Student: The only histidine in this Corynebacterium chorismate mutase sits on a helical surface, among charged and hydrophobic side chains. What does a minibinder need there?

The target sequence is: MSFMSDSRDNNLEIRMPSGTDDPLSDAEIQEYRKEIDRLNRVILDAVKRRTEVAQAIGKTRMGSGGTRLVHTREVAIINQFREELGEEGPVLAGVLLRLGRGKLG

The 82-residue starting binder is: SIAEAILKSYENHDDEVTAERLKSFISALKELKKIPGGEKEARRLITTIGVYYKYRIENDDDFSEEERKELEKKLKELEALQ

Predicted complex (target, then binder):
Amino acid sequence: MSFMSDSRDNNLEIRMPSGTDDPLSDAEIQEYRKEIDRLNRVILDAVKRRTEVAQAIGKTRMGSGGTRLVHTREVAIINQFREELGEEGPVLAGVLLRLGRGKLG
Amino acid sequence: SIAEAILKSYENHDDEVTAERLKSFISALKELKKIPGGEKEARRLITTIGVYYKYRIENDDDFSEEERKELEKKLKELEALQ
């Protein structure tokens, strides 16, 4: 059985090994790790911006009659994450909501 | 279905976070777990409802100490259904 070292192009195509017979090469692993690092940066930047936006909204709504609208939105966000990510979705959404509220304890 | 009814109740825009609502969810989730295939659905709903109630308990100032204590007790009961 021959190894295939296959790096198709800069639009990284994900090859999924089938057990131990077709492991990713060291070069493939290195490229996949670079893509993970890129995605982590995108995720972090998005979370930071979401947090800033959510906190600005929260400060604007302080003392207003908007409490019901806030809770309805929070339920919707948790549901969206559940639908798209499965069981881990609500947990992630909860963290994002906590960051957006600026909870200090 | 029971799962659909629970989800609809959870999504209700009345949006009251009370120990009585948690008690109702717990009762309905127990019934859902008795149905073949219902344990998986119940686990997903327990996680969803639990995340929201925990967030509210931890972040809202609106609850009296008695309300918070009762909510925390019921939240533990909900989580124990997992």

Tutor: That histidine is the target's H71. All structures and binding changes here are computed, not measured, and reflect how a structure prediction rates each interface. Each variant is compared with the parent sequence, meaning the best design so far. The starting binder has no reliably predicted position on the target.

Student: With R56W, in its third helix, is the binder predicted to hold the target more firmly?

Tutor: No, less firmly. A bulky aromatic group replaces a flexible, positive side chain, but neither version is placed with confidence, so contacts can't explain the loss.

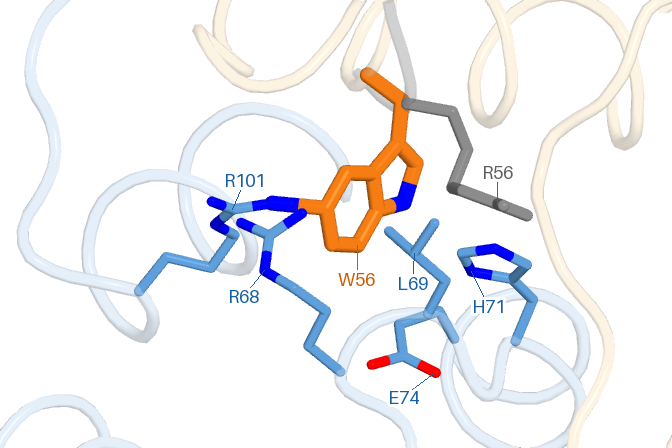
R56W is shown with the old side chain in gray, the new one in orange, and target residues including H71, E74 and R101 in blue. Here and below, any dashes link polar atoms that lie close in one sampled model; only those that persist from model to model count as bonds in the text.

Student: Is H13F, in a binder loop, an upgrade or a downgrade for binding?

Tutor: A predicted downgrade. Phenylalanine keeps a ring but gives up histidine's ability to hydrogen bond. The binder's placement stays uncertain, so I can't tell whether that matters.

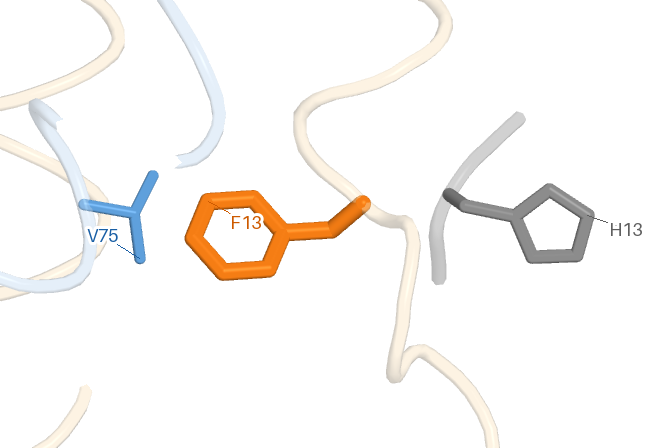
H13F is shown near target V75, with the old binder laid onto the new pose.

Student: Does V51L, in the binder's third helix, leave affinity intact?

Tutor: Yes, predicted affinity is about the same. Leucine is a little larger than valine and also hydrophobic. There is still no dependable pose from which to read contacts.

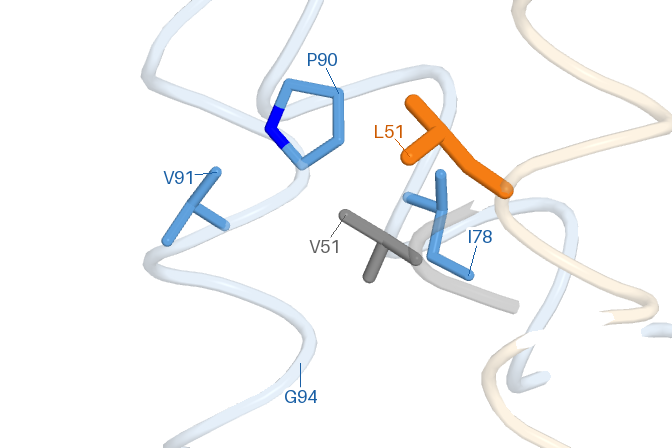
V51L is shown with target I78, P90, V91 and G94.

Student: Does E58W, further along that helix, give a firmer hold?

Tutor: No, the modelled hold is about as firm as before. Trading a negative charge for a large aromatic surface leaves the binder's position unresolved.

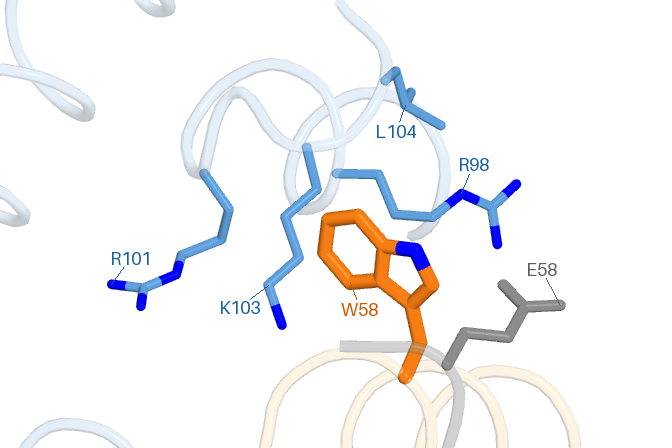
E58W is shown with target R98, R101, K103 and L104.

Student: Is E11T, in the binder's first helix, a step up or down?

Tutor: A step down in predicted binding. Threonine is shorter, uncharged and generally less comfortable in a helix than glutamate. Any of those could matter, but neither structure is certain enough to say.

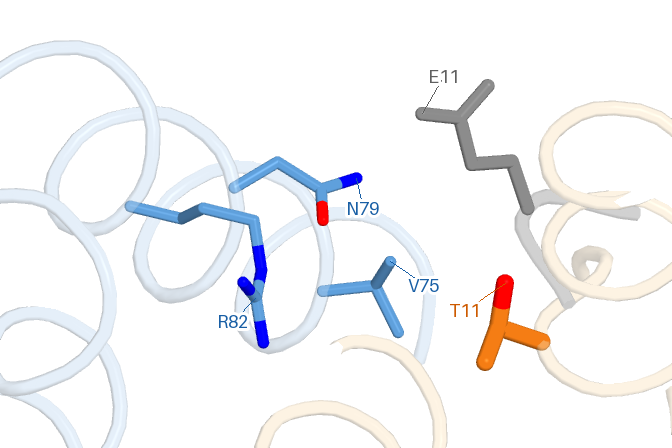
E11T is shown with target V75, N79 and R82.

Student: Does the binder keep its affinity with R56F?

Tutor: No, computed affinity drops. Like tryptophan, phenylalanine removes the charge and adds an aromatic ring, again without a trustworthy pose to explain the result. The starting design remains the parent sequence.

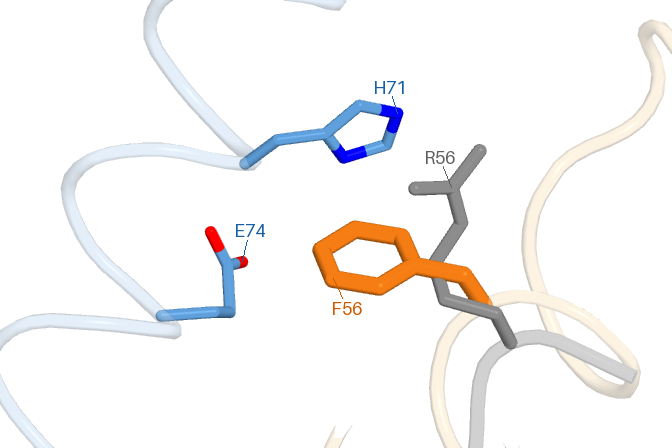
R56F is shown with target H71 and E74.

Student: With D60Y, in the loop after the third helix, does the binder hold on more firmly?

Tutor: Yes, the predicted hold is firmer, and the binder now has a well-defined position. Its Y60 lies against target H71 and R101 and hydrogen bonds to target E74 and R101. Tyrosine plausibly suits this spot because its ring offers a packing surface while its hydroxyl can both donate and accept hydrogen bonds. D60Y joins the parent sequence.

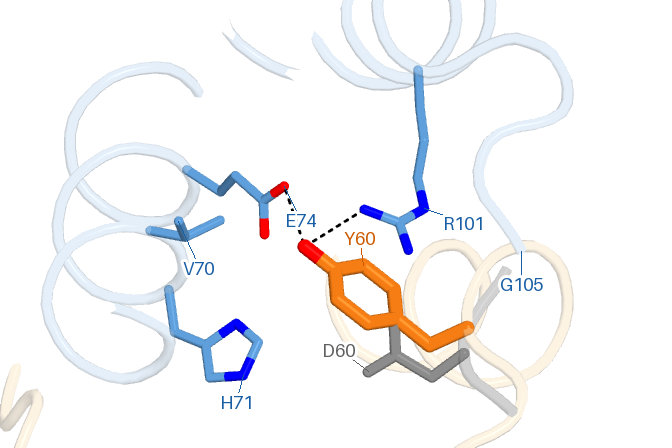
D60Y is shown with target V70, H71, E74, R101 and G105.

Student: Is D14Q, in the loop after the binder's first helix, an upgrade or a downgrade?

Tutor: Neither; the prediction is a sideways move. Binder D14 only grazes target R68, whereas Q14 rests against target H71, T72 and V75 and hydrogen bonds to T72. Binder T48 also gains a hydrogen bond to target R82. The added contacts bring no clear benefit, so the mutation isn't kept.

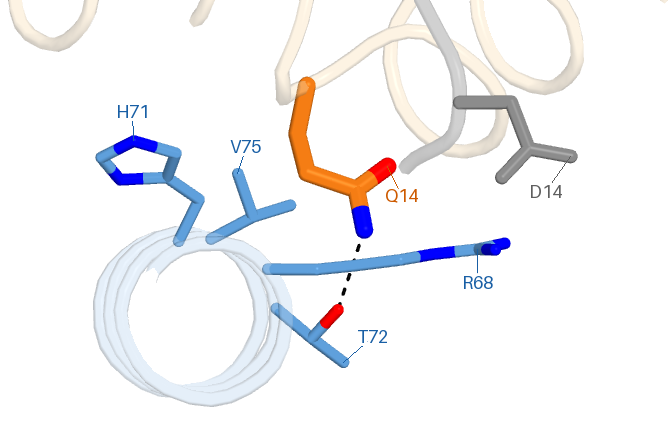
D14Q is shown with target R68, H71, T72 and V75, with the old binder laid onto the new pose.

Student: Does R56N leave the binder's affinity intact?

Tutor: No, predicted affinity falls. In the parent sequence, R56 leans on target H71 and hydrogen bonds to it. With the shorter asparagine, the binder can no longer be placed reliably, so what becomes of that contact is unclear.

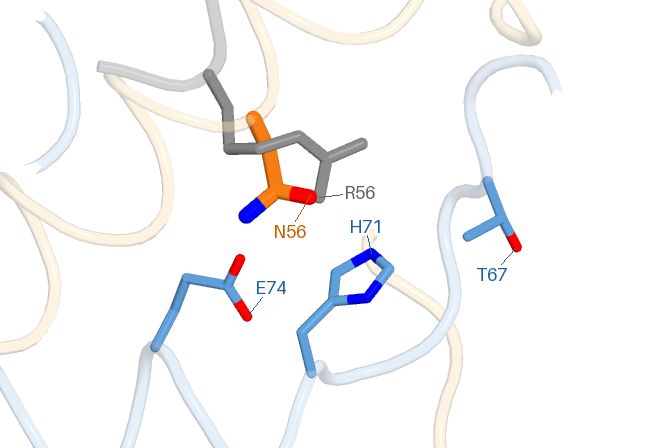
R56N is shown with target T67, H71 and E74.

Student: Does Y55D, next door in the third helix, make the binder's grip firmer?

Tutor: No, the modelled grip is far weaker. Binder Y55 hydrogen bonds to target E74 and fits against E74, L97, R98 and R101. With aspartate, the pose becomes uncertain. I infer that losing the ring removes important packing, and that a negative charge sits poorly near target E74.

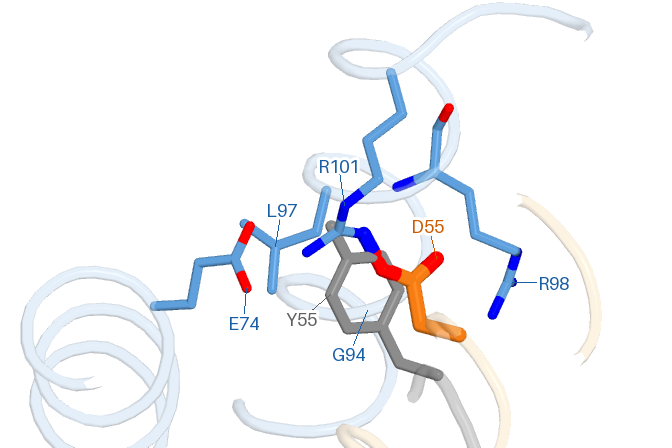
Y55D is shown with target E74, L97, R98 and R101.

Student: Which way does R56Q move binding, up or down?

Tutor: Down, in the prediction. Glutamine reaches further than asparagine and can also form hydrogen bonds, yet the pose in which binder R56 meets target H71 again gives way to an uncertain one. A longer amide apparently doesn't suffice in this parent sequence.

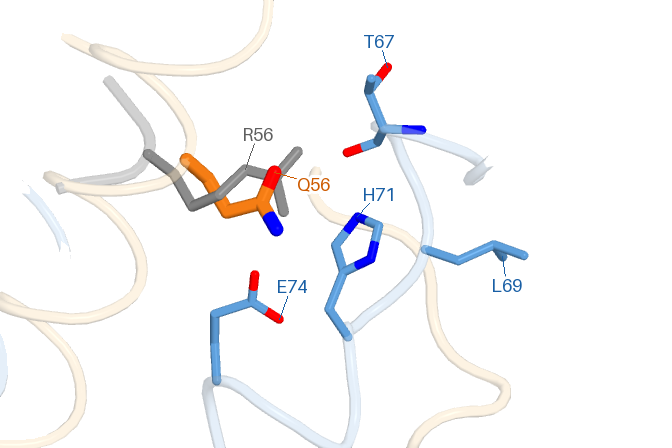
R56Q is shown with target T67, L69, H71 and E74.

Student: Is affinity preserved with L7H, in the binder's first helix?

Tutor: No, it is expected to drop. Binder L7 rests against target R82, and the histidine variant has no dependable placement. Leucine may suit the hydrocarbon stretch of that arginine better than a polar ring does, or it may better support the binder's own helix.

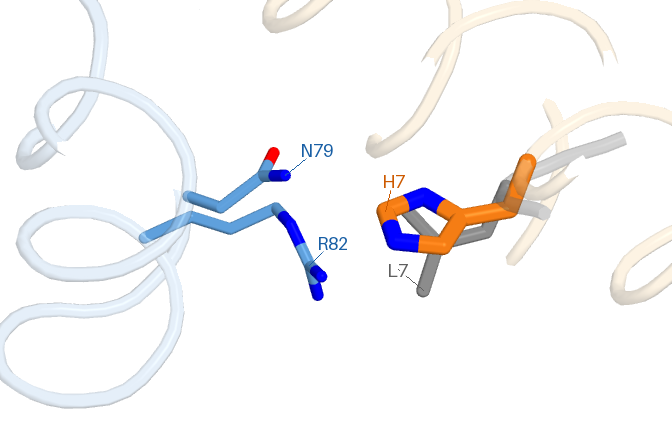
L7H is shown with target N79 and R82.

Student: With R44S, in its third helix, does the binder hold the target more tightly?

Tutor: Yes, it is predicted to. Binder R44 has no consistent target contact, and S44 only brushes target R82 and E87. Elsewhere, binder R43 gains a salt bridge with target E87, and binder Y10 gains a hydrogen bond to the backbone of target V75. Meanwhile, binder T48 loses its packing against target R82, and binder E58 loses its salt bridge with target R98.

The benefit looks indirect: removing a long, positive side chain near target R82 may let neighbouring residues settle differently. The parent sequence now carries R44S+D60Y.

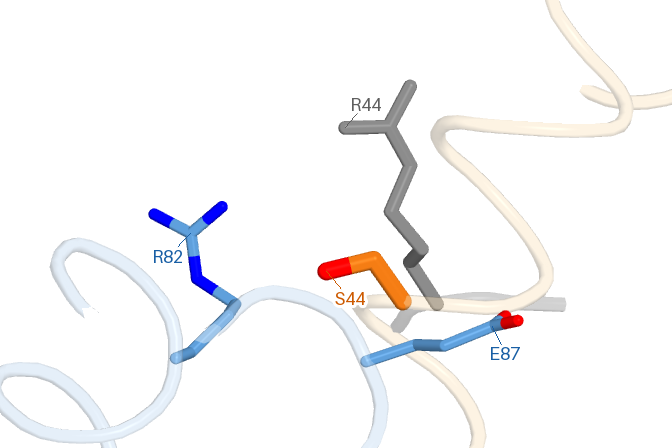
R44S is shown with target R82 and E87.

Student: On that parent sequence, is R56S an upgrade or a downgrade?

Tutor: Neither; computed binding is about level. Binder R56 touches target H71, while S56 has no lasting contact and the pose shifts. Binder V17 gains packing against target V70 and a backbone-to-backbone hydrogen bond with target R68, and binder V51 meets target I78. Binder Y55 and Y60 lose their packing against target R98 and R101, respectively.

These changes may offset each other, so arginine isn't indispensable here. Because the earlier replacements have different parent sequences, we can't conclude that serine beats them. R56 stays.

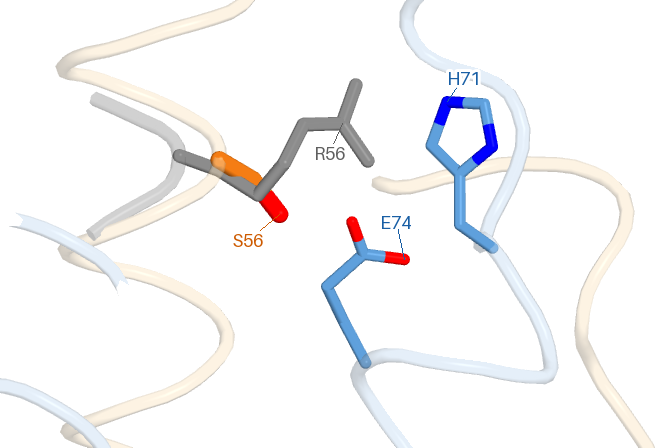
R56S is shown with target H71 and E74.

Student: Does Y10L, in the binder's first helix, leave affinity unchanged?

Tutor: No, modelled affinity drops. Both side chains lie against target V75, but leucine loses tyrosine's hydrogen bond to the V75 backbone. Binder L7 gains contact with target R82 without making up the difference. The missing hydroxyl, the missing ring or both could be responsible.

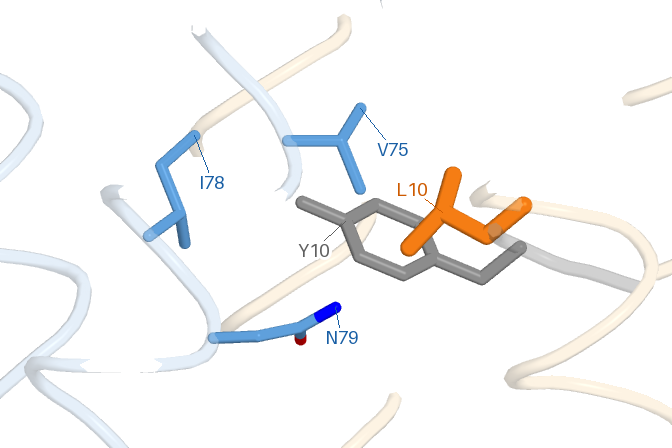
Y10L is shown with target V75, I78 and N79.

Student: Back in the binder's loop, does D14A give a firmer hold?

Tutor: Yes, a far firmer one in the prediction. Where binder D14 just skims target R68, A14 nestles against target H71 and V75. The gain comes even though binder Y10 loses its hydrogen bond to the target V75 backbone, so that bond seems dispensable.

Glutamine reaches this same patch without improving the design. My inference is that a small, nonpolar methyl group fits closely without the cost of burying a charge or an amide. D14A is carried forward.

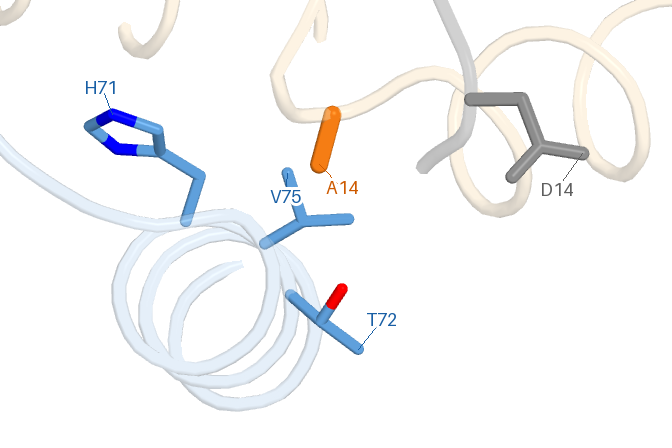
D14A is shown with target H71, T72 and V75, with the old binder laid onto the new pose.

Student: Does E11N leave the binder's affinity intact?

Tutor: Yes, predicted affinity holds about steady. Binder N11 keeps the hydrogen bond that E11 makes to target N79, but loses the packing against target V75. Binder D15 gains contact with target H71, and binder Y52 gains hydrogen bonds to target H71 and E74, which may compensate. With no clear advantage for asparagine, E11 stays.

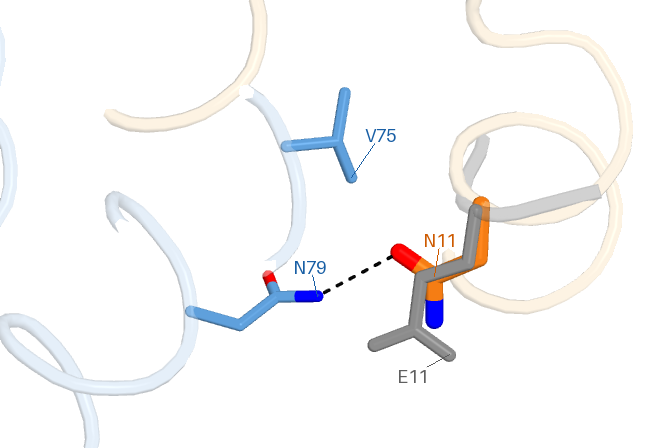
E11N is shown with target V75 and N79.

Student: Which design is best overall?

Tutor: The one carrying D14A+R44S+D60Y. Its predicted binding is far better than the starting design's, and its interface is modelled with confidence.

Its sequence is: SIAEAILKSYENHADEVTAERLKSFISALKELKKIPGGEKEARSLITTIGVYYKYRIENYDDFSEEERKELEKKLKELEALQ

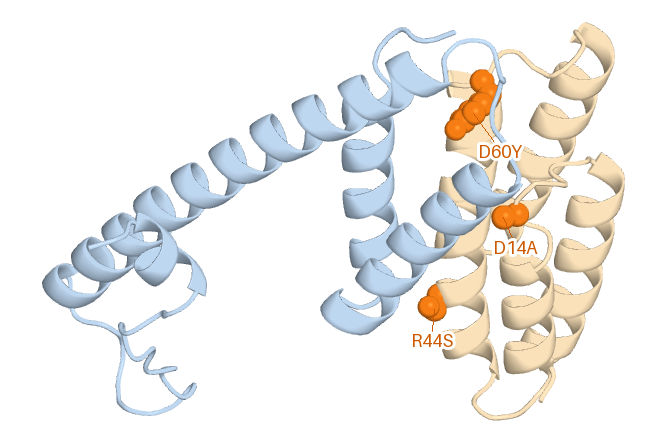
The whole complex is shown with the target in pale blue, the binder in pale orange, and the side chains from D14A+R44S+D60Y as orange spheres.

Student: So what does this target want from a binder?

Tutor: The predictions favor tyrosines at binder positions 55 and 60, both hydrogen bonding to target E74. Y55 covers target L97 and R98, while Y60 lies against target H71 and R101. They also favor a small, nonpolar residue at binder position 14, against target H71 and V75, and tyrosine over leucine at position 10, also against V75. At position 44, serine is preferred to arginine. Position 11 accepts glutamate or asparagine as a partner for target N79, though threonine fares worse in the starting design.

Around these, binder T47, V51 and Y52 cover the hydrophobic patch formed by target V75, I78, P90 and V91, and binder D15 forms a salt bridge with target R68. The backbone of binder N59 hydrogen bonds to target R101, and binder D61 touches target G105. The variants don't establish how much each of those contributes.

Above all, the predictions argue against aspartate in place of binder Y55. They also disfavor histidine at position 7 and aromatic or amide side chains at position 56, at least in the parent sequences where those are tried. Throughout, they favor side chains whose size and chemistry suit the local surface, and extra contacts alone don't assure a better design.